Nanobody substitutions against a bacterial ABM domain-containing protein

The target is a bacterial ABM domain-containing protein, with the sequence: MKKIFHLQVENKNSDRLVDAIKHEIRKYIKRERAKKTPEGFHFWEFECRFGETSENAEAVHQADLSEEIDKAHSAKWSECYVEIIAVPAKKPATPAKVVEEKK

The starting nanobody, numbered sequentially rather than by an antibody scheme, is: QVQLVESGGGLVQAGGSLRLSCAASGSTSDFILFGWYRQAPGKQRDFLAVISYGGRTNYADSVKGRFTISRDNAKNTAYLQMNSLKVEDTAVYYCAAVTEDDPTTFYWGQGTQVTVSS

Computed backbone of the complex, before any changes:
Amino acid sequence: MKKIFHLQVENKNSDRLVDAIKHEIRKYIKRERAKKTPEGFHFWEFECRFGETSENAEAVHQADLSEEIDKAHSAKWSECYVEIIAVPAKKPATPAKVVEEKK
Amino acid sequence: QVQLVESGGGLVQAGGSLRLSCAASGSTSDFILFGWYRQAPGKQRDFLAVISYGGRTNYADSVKGRFTISRDNAKNTAYLQMNSLKVEDTAVYYCAAVTEDDPTTFYWGQGTQVTVSS
Repeated sequence: MKKIFHLQVENKNSDRLVDAIKHEIRKYIKRERAKKTPEGFHFWEFECRFGETSENAEAVHQADLSEEIDKAHSAKWSECYVEIIAVPAKKPATPAKVVEEKK
Repeated sequence: QVQLVESGGGLVQAGGSLRLSCAASGSTSDFILFGWYRQAPGKQRDFLAVISYGGRTNYADSVKGRFTISRDNAKNTAYLQMNSLKVEDTAVYYCAAVTEDDPTTFYWGQGTQVTVSS
């Protein structure tokens, strides 16, 4: 996935736009994780970038995407760039820093 | 269309170092994975190392700490730095790659010979 999302749309609730973006991302990751891996690889790892534009996007952990979108929403961004590349891996993805949050 | 060209193989004394290169071309999508493998005569092709587009690495235990995989995304090129070489490292070394648009297909180079003498 390499996509620009609009965080502000005339006559639309911005909180609902954010929820829709997060849902689309979760569905995409679930679908990609269910695909058959190539020989010698048993896992999918998701390499993510996030920013205002594709040019200034920075690497983020998959588990942090929801928080980065919330930050962009709070900062009144008009749009954001989300990049998610599914990569075959020999080991399970490294877990994010363990933090209990209500999301 | 996808082509992988290995270089940097040769003869080296035990304890020495060698750096392999793999230049990839012919894909309209990104090379999301590069790997290095080797095959000694009469043996199966052994996994050595992989590197993702984002730079995450995985190594076989037999080479961990001696070999380092790296890549230059702008050049579509992967590297294998081999240090503290041993006679048992003697093999043909193969580059492998995976493209974003077909992540189940491995592309292979023709291989480069590495010979470690005592």

All structures and outcomes described here are computed, and none has been measured.

The first variant, G54L/E100Y, is predicted to stabilize the complex. In CDR2, L54 keeps glycine's backbone hydrogen bond to target E47 and adds packing against target E47 and R49. In CDR3, Y100 gives up glutamate's salt bridge with target K2, but lies against target K2 and I85 and hydrogen bonds to the backbone of target M1. Binder Y53 also settles onto target I85. The extra buried surface probably outweighs the lost charge pair, though the credit cannot be divided between the substitutions. Both carry forward into the incumbent, the best design so far and the parent of each new variant.

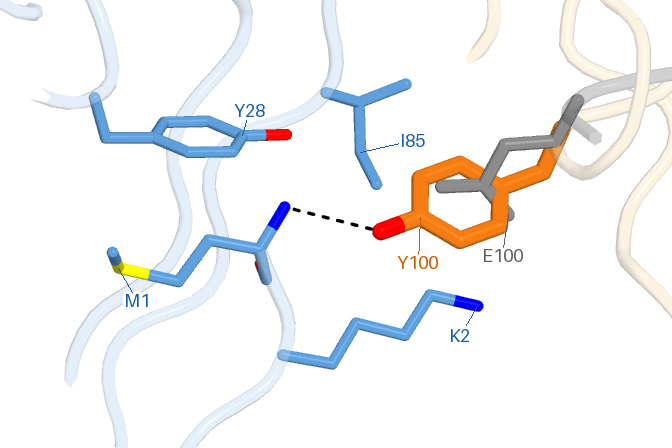
E100Y near target M1, K2, Y28 and I85, with the old side chain gray, the new one orange and target residues blue. Throughout, dashed lines are the polar contacts of just the one model drawn; the description keeps to bonds found in a majority of the models.

With S52W, computed binding goes down sharply. Serine at this CDR2 position hydrogen bonds to target E47, whereas the tryptophan variant has no reliable binding pose. A large indole probably cannot fit where a small hydroxyl reaches the target strand.

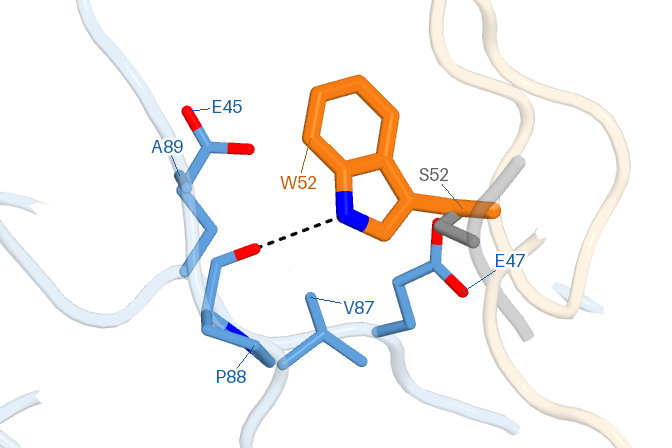
S52W with target E45, E47, V87, P88 and A89.

The CDR1 pair I32L/L33I is predicted to be very harmful. In the incumbent, I32 rests on target I85 and L33 on target F41; after the swap, the nanobody cannot be placed with confidence. Both side chains remain hydrophobic and equal in size, which suggests that shape matters, but this variant cannot say at which position.

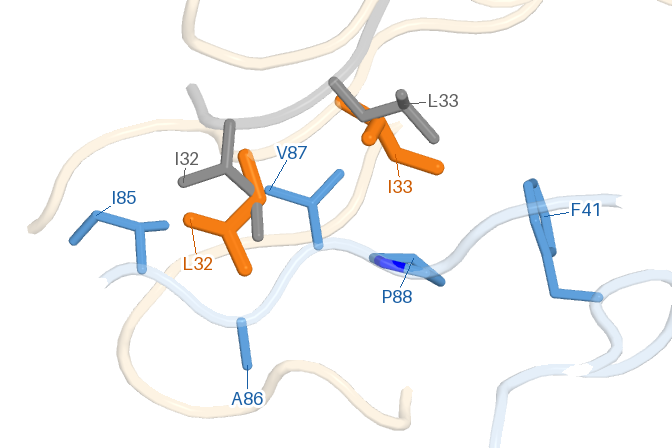
I32L/L33I with target F41, I85, V87 and P88.

Predicted binding is weaker with Y100F. The ring still lies against target K2 and I85, but removing the hydroxyl removes the hydrogen bond to the backbone of target M1. Binder Y53 also loses its packing on target I85. The hydroxyl seems to earn its place, perhaps by anchoring the ring at the target's N-terminus.

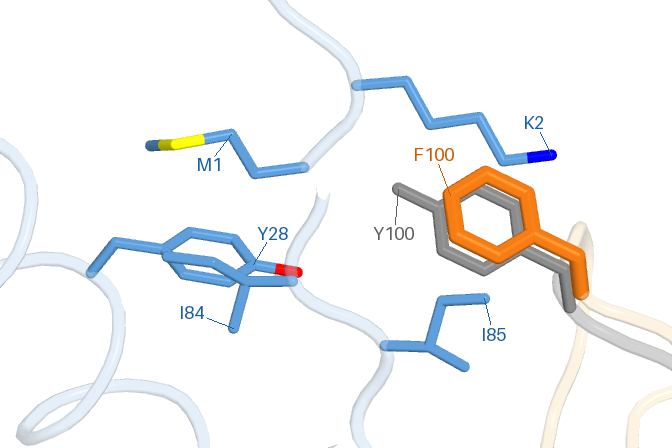
Y100F with target M1, K2, Y28 and I85.

L54F is predicted to destabilize the complex. Phenylalanine keeps leucine's backbone hydrogen bond and its packing on target E47 and R49, and reaches target C48 and A59 as well. Meanwhile, binder Y53 comes away from target I85. The larger ring may shift CDR2 at its neighbor's expense, so touching more of the target need not mean fitting it better.

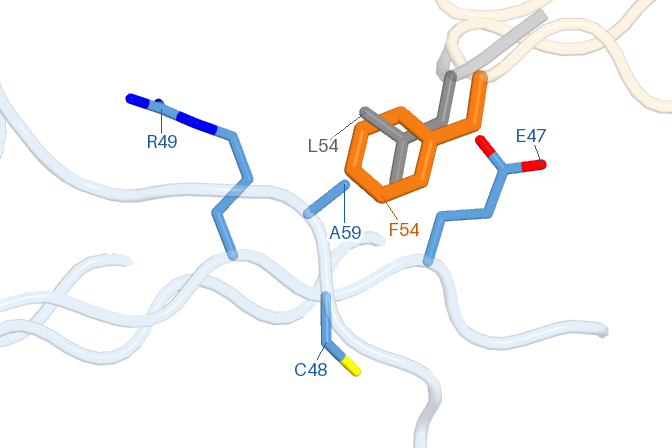
L54F with target E47, C48, R49 and A59.

For I32K, predicted binding is much weaker. Isoleucine's contact with target I85 gives way to a model with no trustworthy pose. Lysine brings a long, charged side chain to a nonpolar patch, where it would probably shed water without finding a compensating partner.

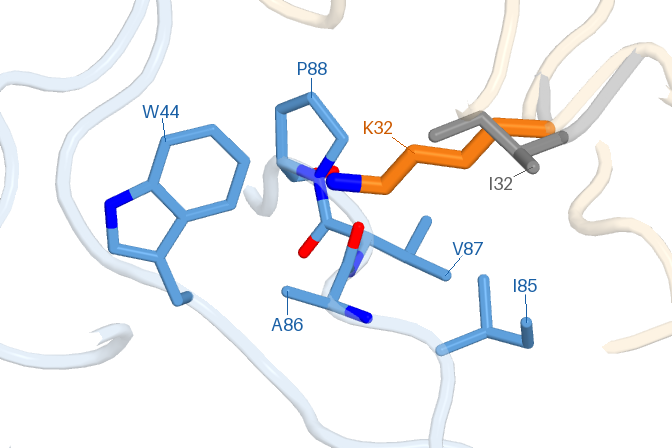
I32K, overlaid on the incumbent's pose, with target W44, I85, V87 and P88.

Computed binding goes down with D30P/Y100S. In CDR1, aspartate's salt bridge with target K2 is replaced by a proline that only grazes target K2 and I85. S100 makes no lasting contact, so tyrosine's packing and hydrogen bond both disappear. Binder I32 and L33 gain contact with target P88, apparently too little to compensate. Both substitutions take a partner from target K2, and their costs cannot be separated.

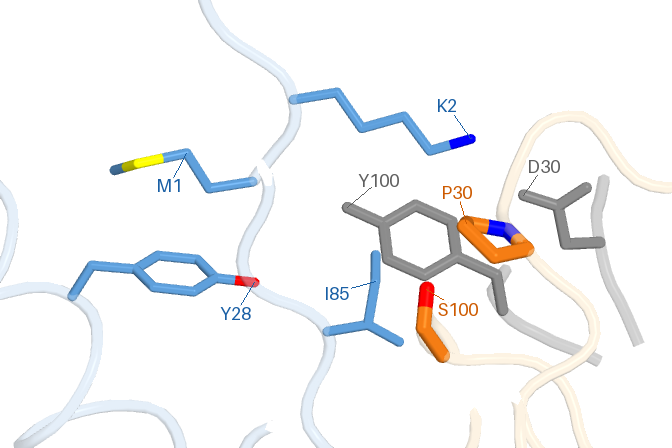
D30P/Y100S with target M1, K2, Y28 and I85.

Y53V/Y100H is predicted to be harmful. Y53 in CDR2 offers a backbone hydrogen bond to target E47 and a ring against target I85, while valine scarcely reaches either. H100 retains contact with target I85 but loses tyrosine's contacts with target M1 and K2. Both replacements may be too short, though either could account for the result.

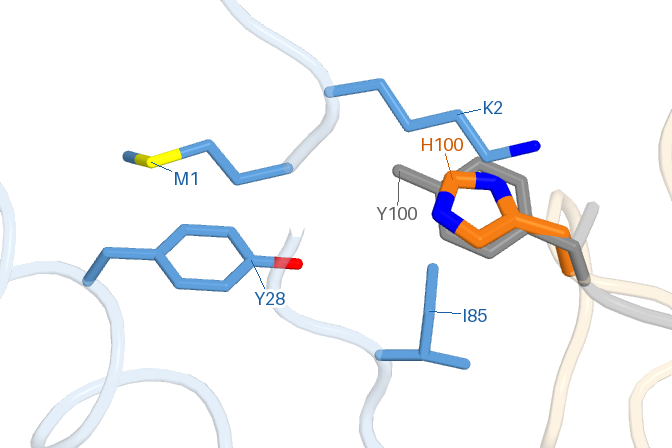
Y100H with target M1, K2, Y28 and I85.

On its own, I32L is predicted to destabilize the complex severely. Where isoleucine sits against target I85, leucine leaves no dependable pose. This substitution is therefore enough to explain the outcome of I32L/L33I, and the effect of L33I remains unknown. Leucine branches farther from the backbone, and may put bulk where this site has no room.

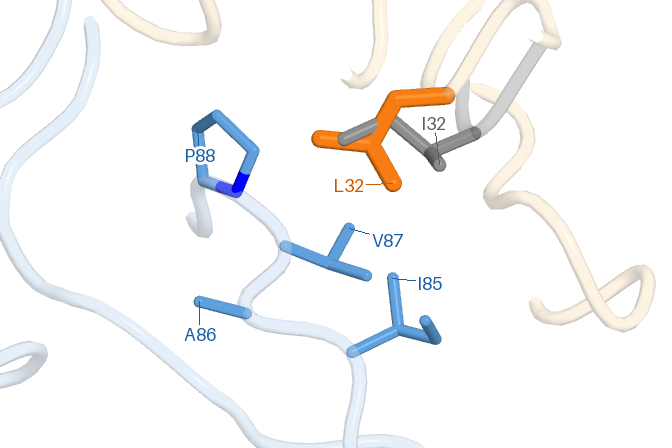
I32L with target I85, A86, V87 and P88.

R56Q makes predicted binding weaker. In the incumbent, this CDR2 arginine forms salt bridges with target E45 and E47, which glutamine merely brushes. Alternating residues on a strand point the same way, so these glutamates form an acidic patch that a shorter, neutral side chain probably serves poorly.

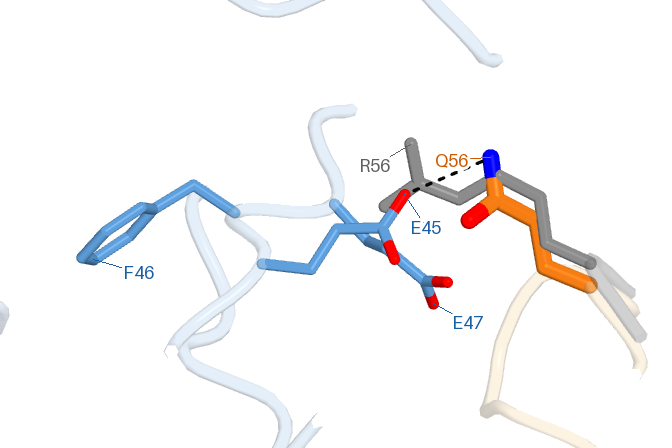
R56Q with target E45, F46 and E47.

Computed binding falls steeply with L33E. Leucine covers the ring of target F41, and with glutamate no convincing pose emerges. The likely cause is the loss of hydrophobic packing together with the cost of burying a carboxylate against an aromatic face.

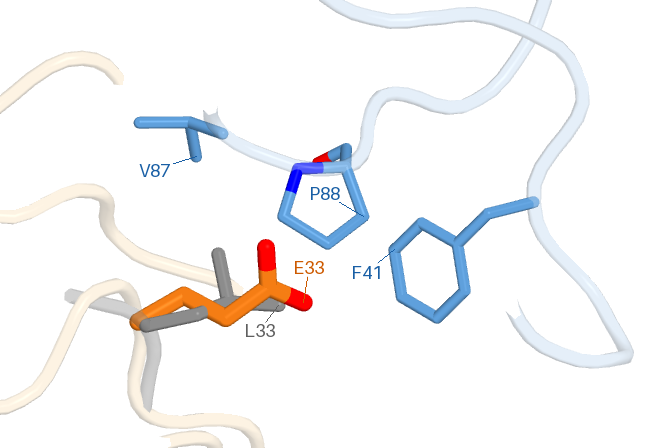
L33E, overlaid on the incumbent's pose, with target F41, V87 and P88.

Y53M/R56D is predicted to be highly harmful. The incumbent uses Y53 to engage target E47 and I85, and R56 to pair with target E45 and E47; the variant has no well-defined binding mode. Aspartate would be expected to repel both glutamates, which fits a larger penalty than that of neutral R56Q. Methionine's share is not isolated, however.

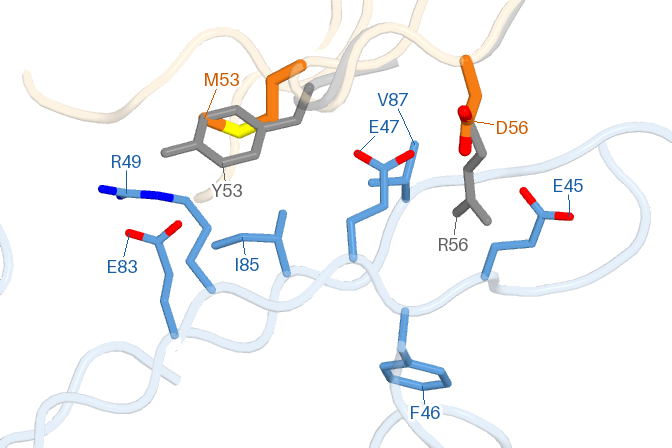
Y53M/R56D, overlaid on the incumbent's pose, with target E45, E47, R49 and I85.

With S52Y, predicted binding is far weaker. Tyrosine packs against target E47 and V87 and hydrogen bonds to the backbone of target P88, which binder L33 now touches too. But serine's hydrogen bond to target E47 is gone, as is the packing of binder Y53 on target I85. Taken with S52W, this suggests that a bulky ring here disturbs the seating of CDR2, even when it finds contacts of its own.

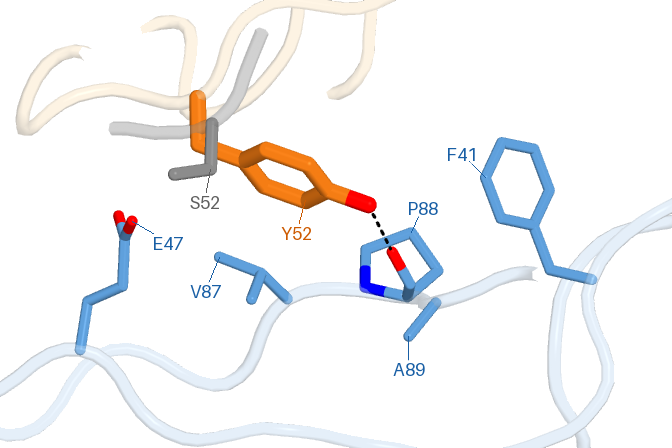
S52Y with target F41, E47, V87 and P88.

N58E is predicted to be helpful. Asparagine, at the end of CDR2, hardly meets target K90. Glutamate packs against it and hydrogen bonds to the backbone of target K90 and K91. Its extra length probably lets it reach this loop, and its charge may suit the nearby lysines, although the modelled bonds are to backbone rather than salt bridges. E58 joins L54 and Y100 in the incumbent.

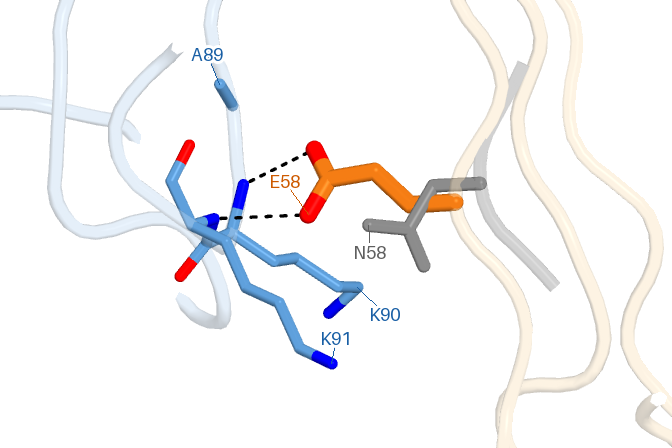
N58E with target A89, K90 and K91.

Tried on the new incumbent, L33E is predicted to destabilize the complex greatly. As before, exchanging leucine's contact with target F41 for a charge leaves the pose unresolved. The added grip of binder E58 does not appear to offset damage to this hydrophobic patch.

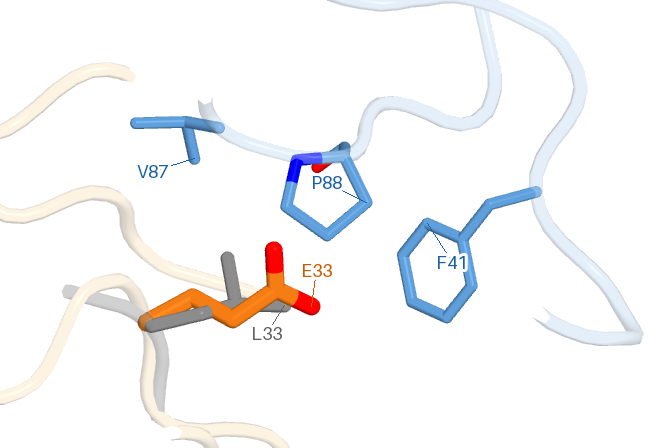
L33E, overlaid on the incumbent's pose, with target F41, V87 and P88.

I32L on the same background sends computed binding far down. Isoleucine's packing on target I85 is again replaced by an uncertain pose. The repeat strengthens the inference that position 32 is sensitive to shape as well as polarity.

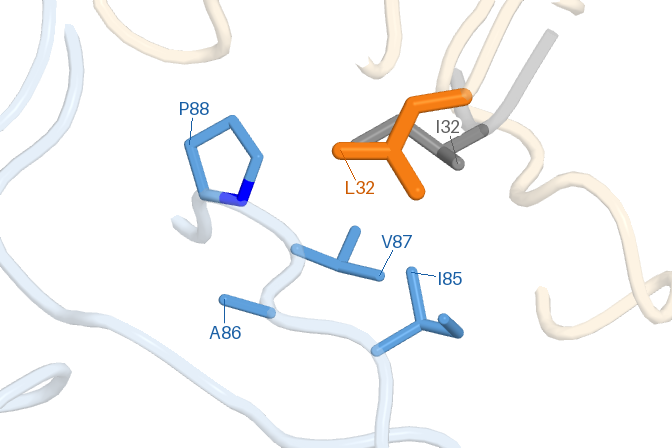
I32L with target I85, A86, V87 and P88.

T104S, in CDR3, is predicted to be harmless, leaving binding about the same. Threonine leans on target W44, while serine loses that contact and hydrogen bonds to the backbone of target K36. One modest interaction seems to replace another, and the incumbent keeps T104.

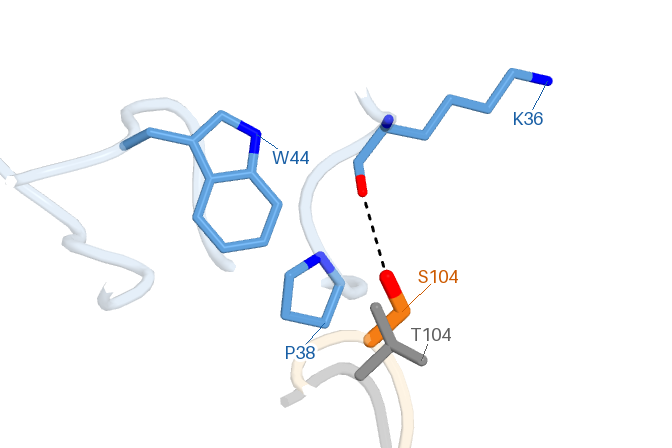
T104S with target K36, P38 and W44.

With I32P, predicted binding is stronger. Proline keeps isoleucine's contact with target I85 and adds one with target V87. Its compact nonpolar ring may fit between these strand residues where leucine and lysine extend too far, and its restricted backbone may help hold CDR1 in shape. P32 is carried into the incumbent.

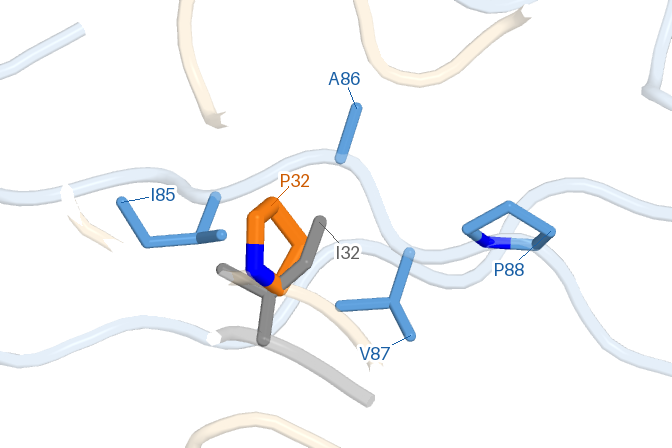
I32P with target I85, A86, V87 and P88.

The best design overall is I32P/G54L/N58E/E100Y, with a confidently modelled interface and much stronger predicted binding than the starting nanobody. Its sequence is: QVQLVESGGGLVQAGGSLRLSCAASGSTSDFPLFGWYRQAPGKQRDFLAVISYLGRTEYADSVKGRFTISRDNAKNTAYLQMNSLKVEDTAVYYCAAVTYDDPTTFYWGQGTQVTVSS

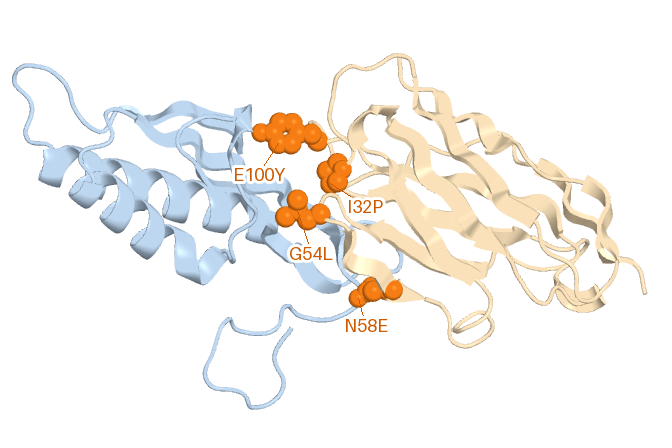
The whole final complex, with the target pale blue, the binder pale orange and side chains that differ from the start as orange spheres.

The predictions favor close nonpolar packing over target F41, I85, V87 and P88. Binder position 32 does best with proline, ahead of isoleucine, and position 33 is well served by leucine. Binder Y53 adds a ring against target I85, a contact lost in several variants with weaker predicted binding. Binder V50, V98, P103 and F106 extend the packing across target P38, F41, W44 and P88, although these binder positions are never varied.

Along the acidic strand carrying target E45 and E47, the predictions favor a small hydrogen-bonding serine at binder position 52, leucine rather than phenylalanine at 54 and a positive arginine at 56. At target M1 and K2, they favor tyrosine at binder position 100, supplying both ring and hydroxyl, alongside the salt bridge from binder D30. The loop at target K90 and K91 suits glutamate at binder position 58, with framework F47 also resting on target K90. Binder position 104 accepts threonine or serine.

The changes to avoid, according to these predictions, are charges at binder positions 32 and 33, leucine at 32, large rings at 52, and loss of the positive charge at 56 or the hydroxyl at 100.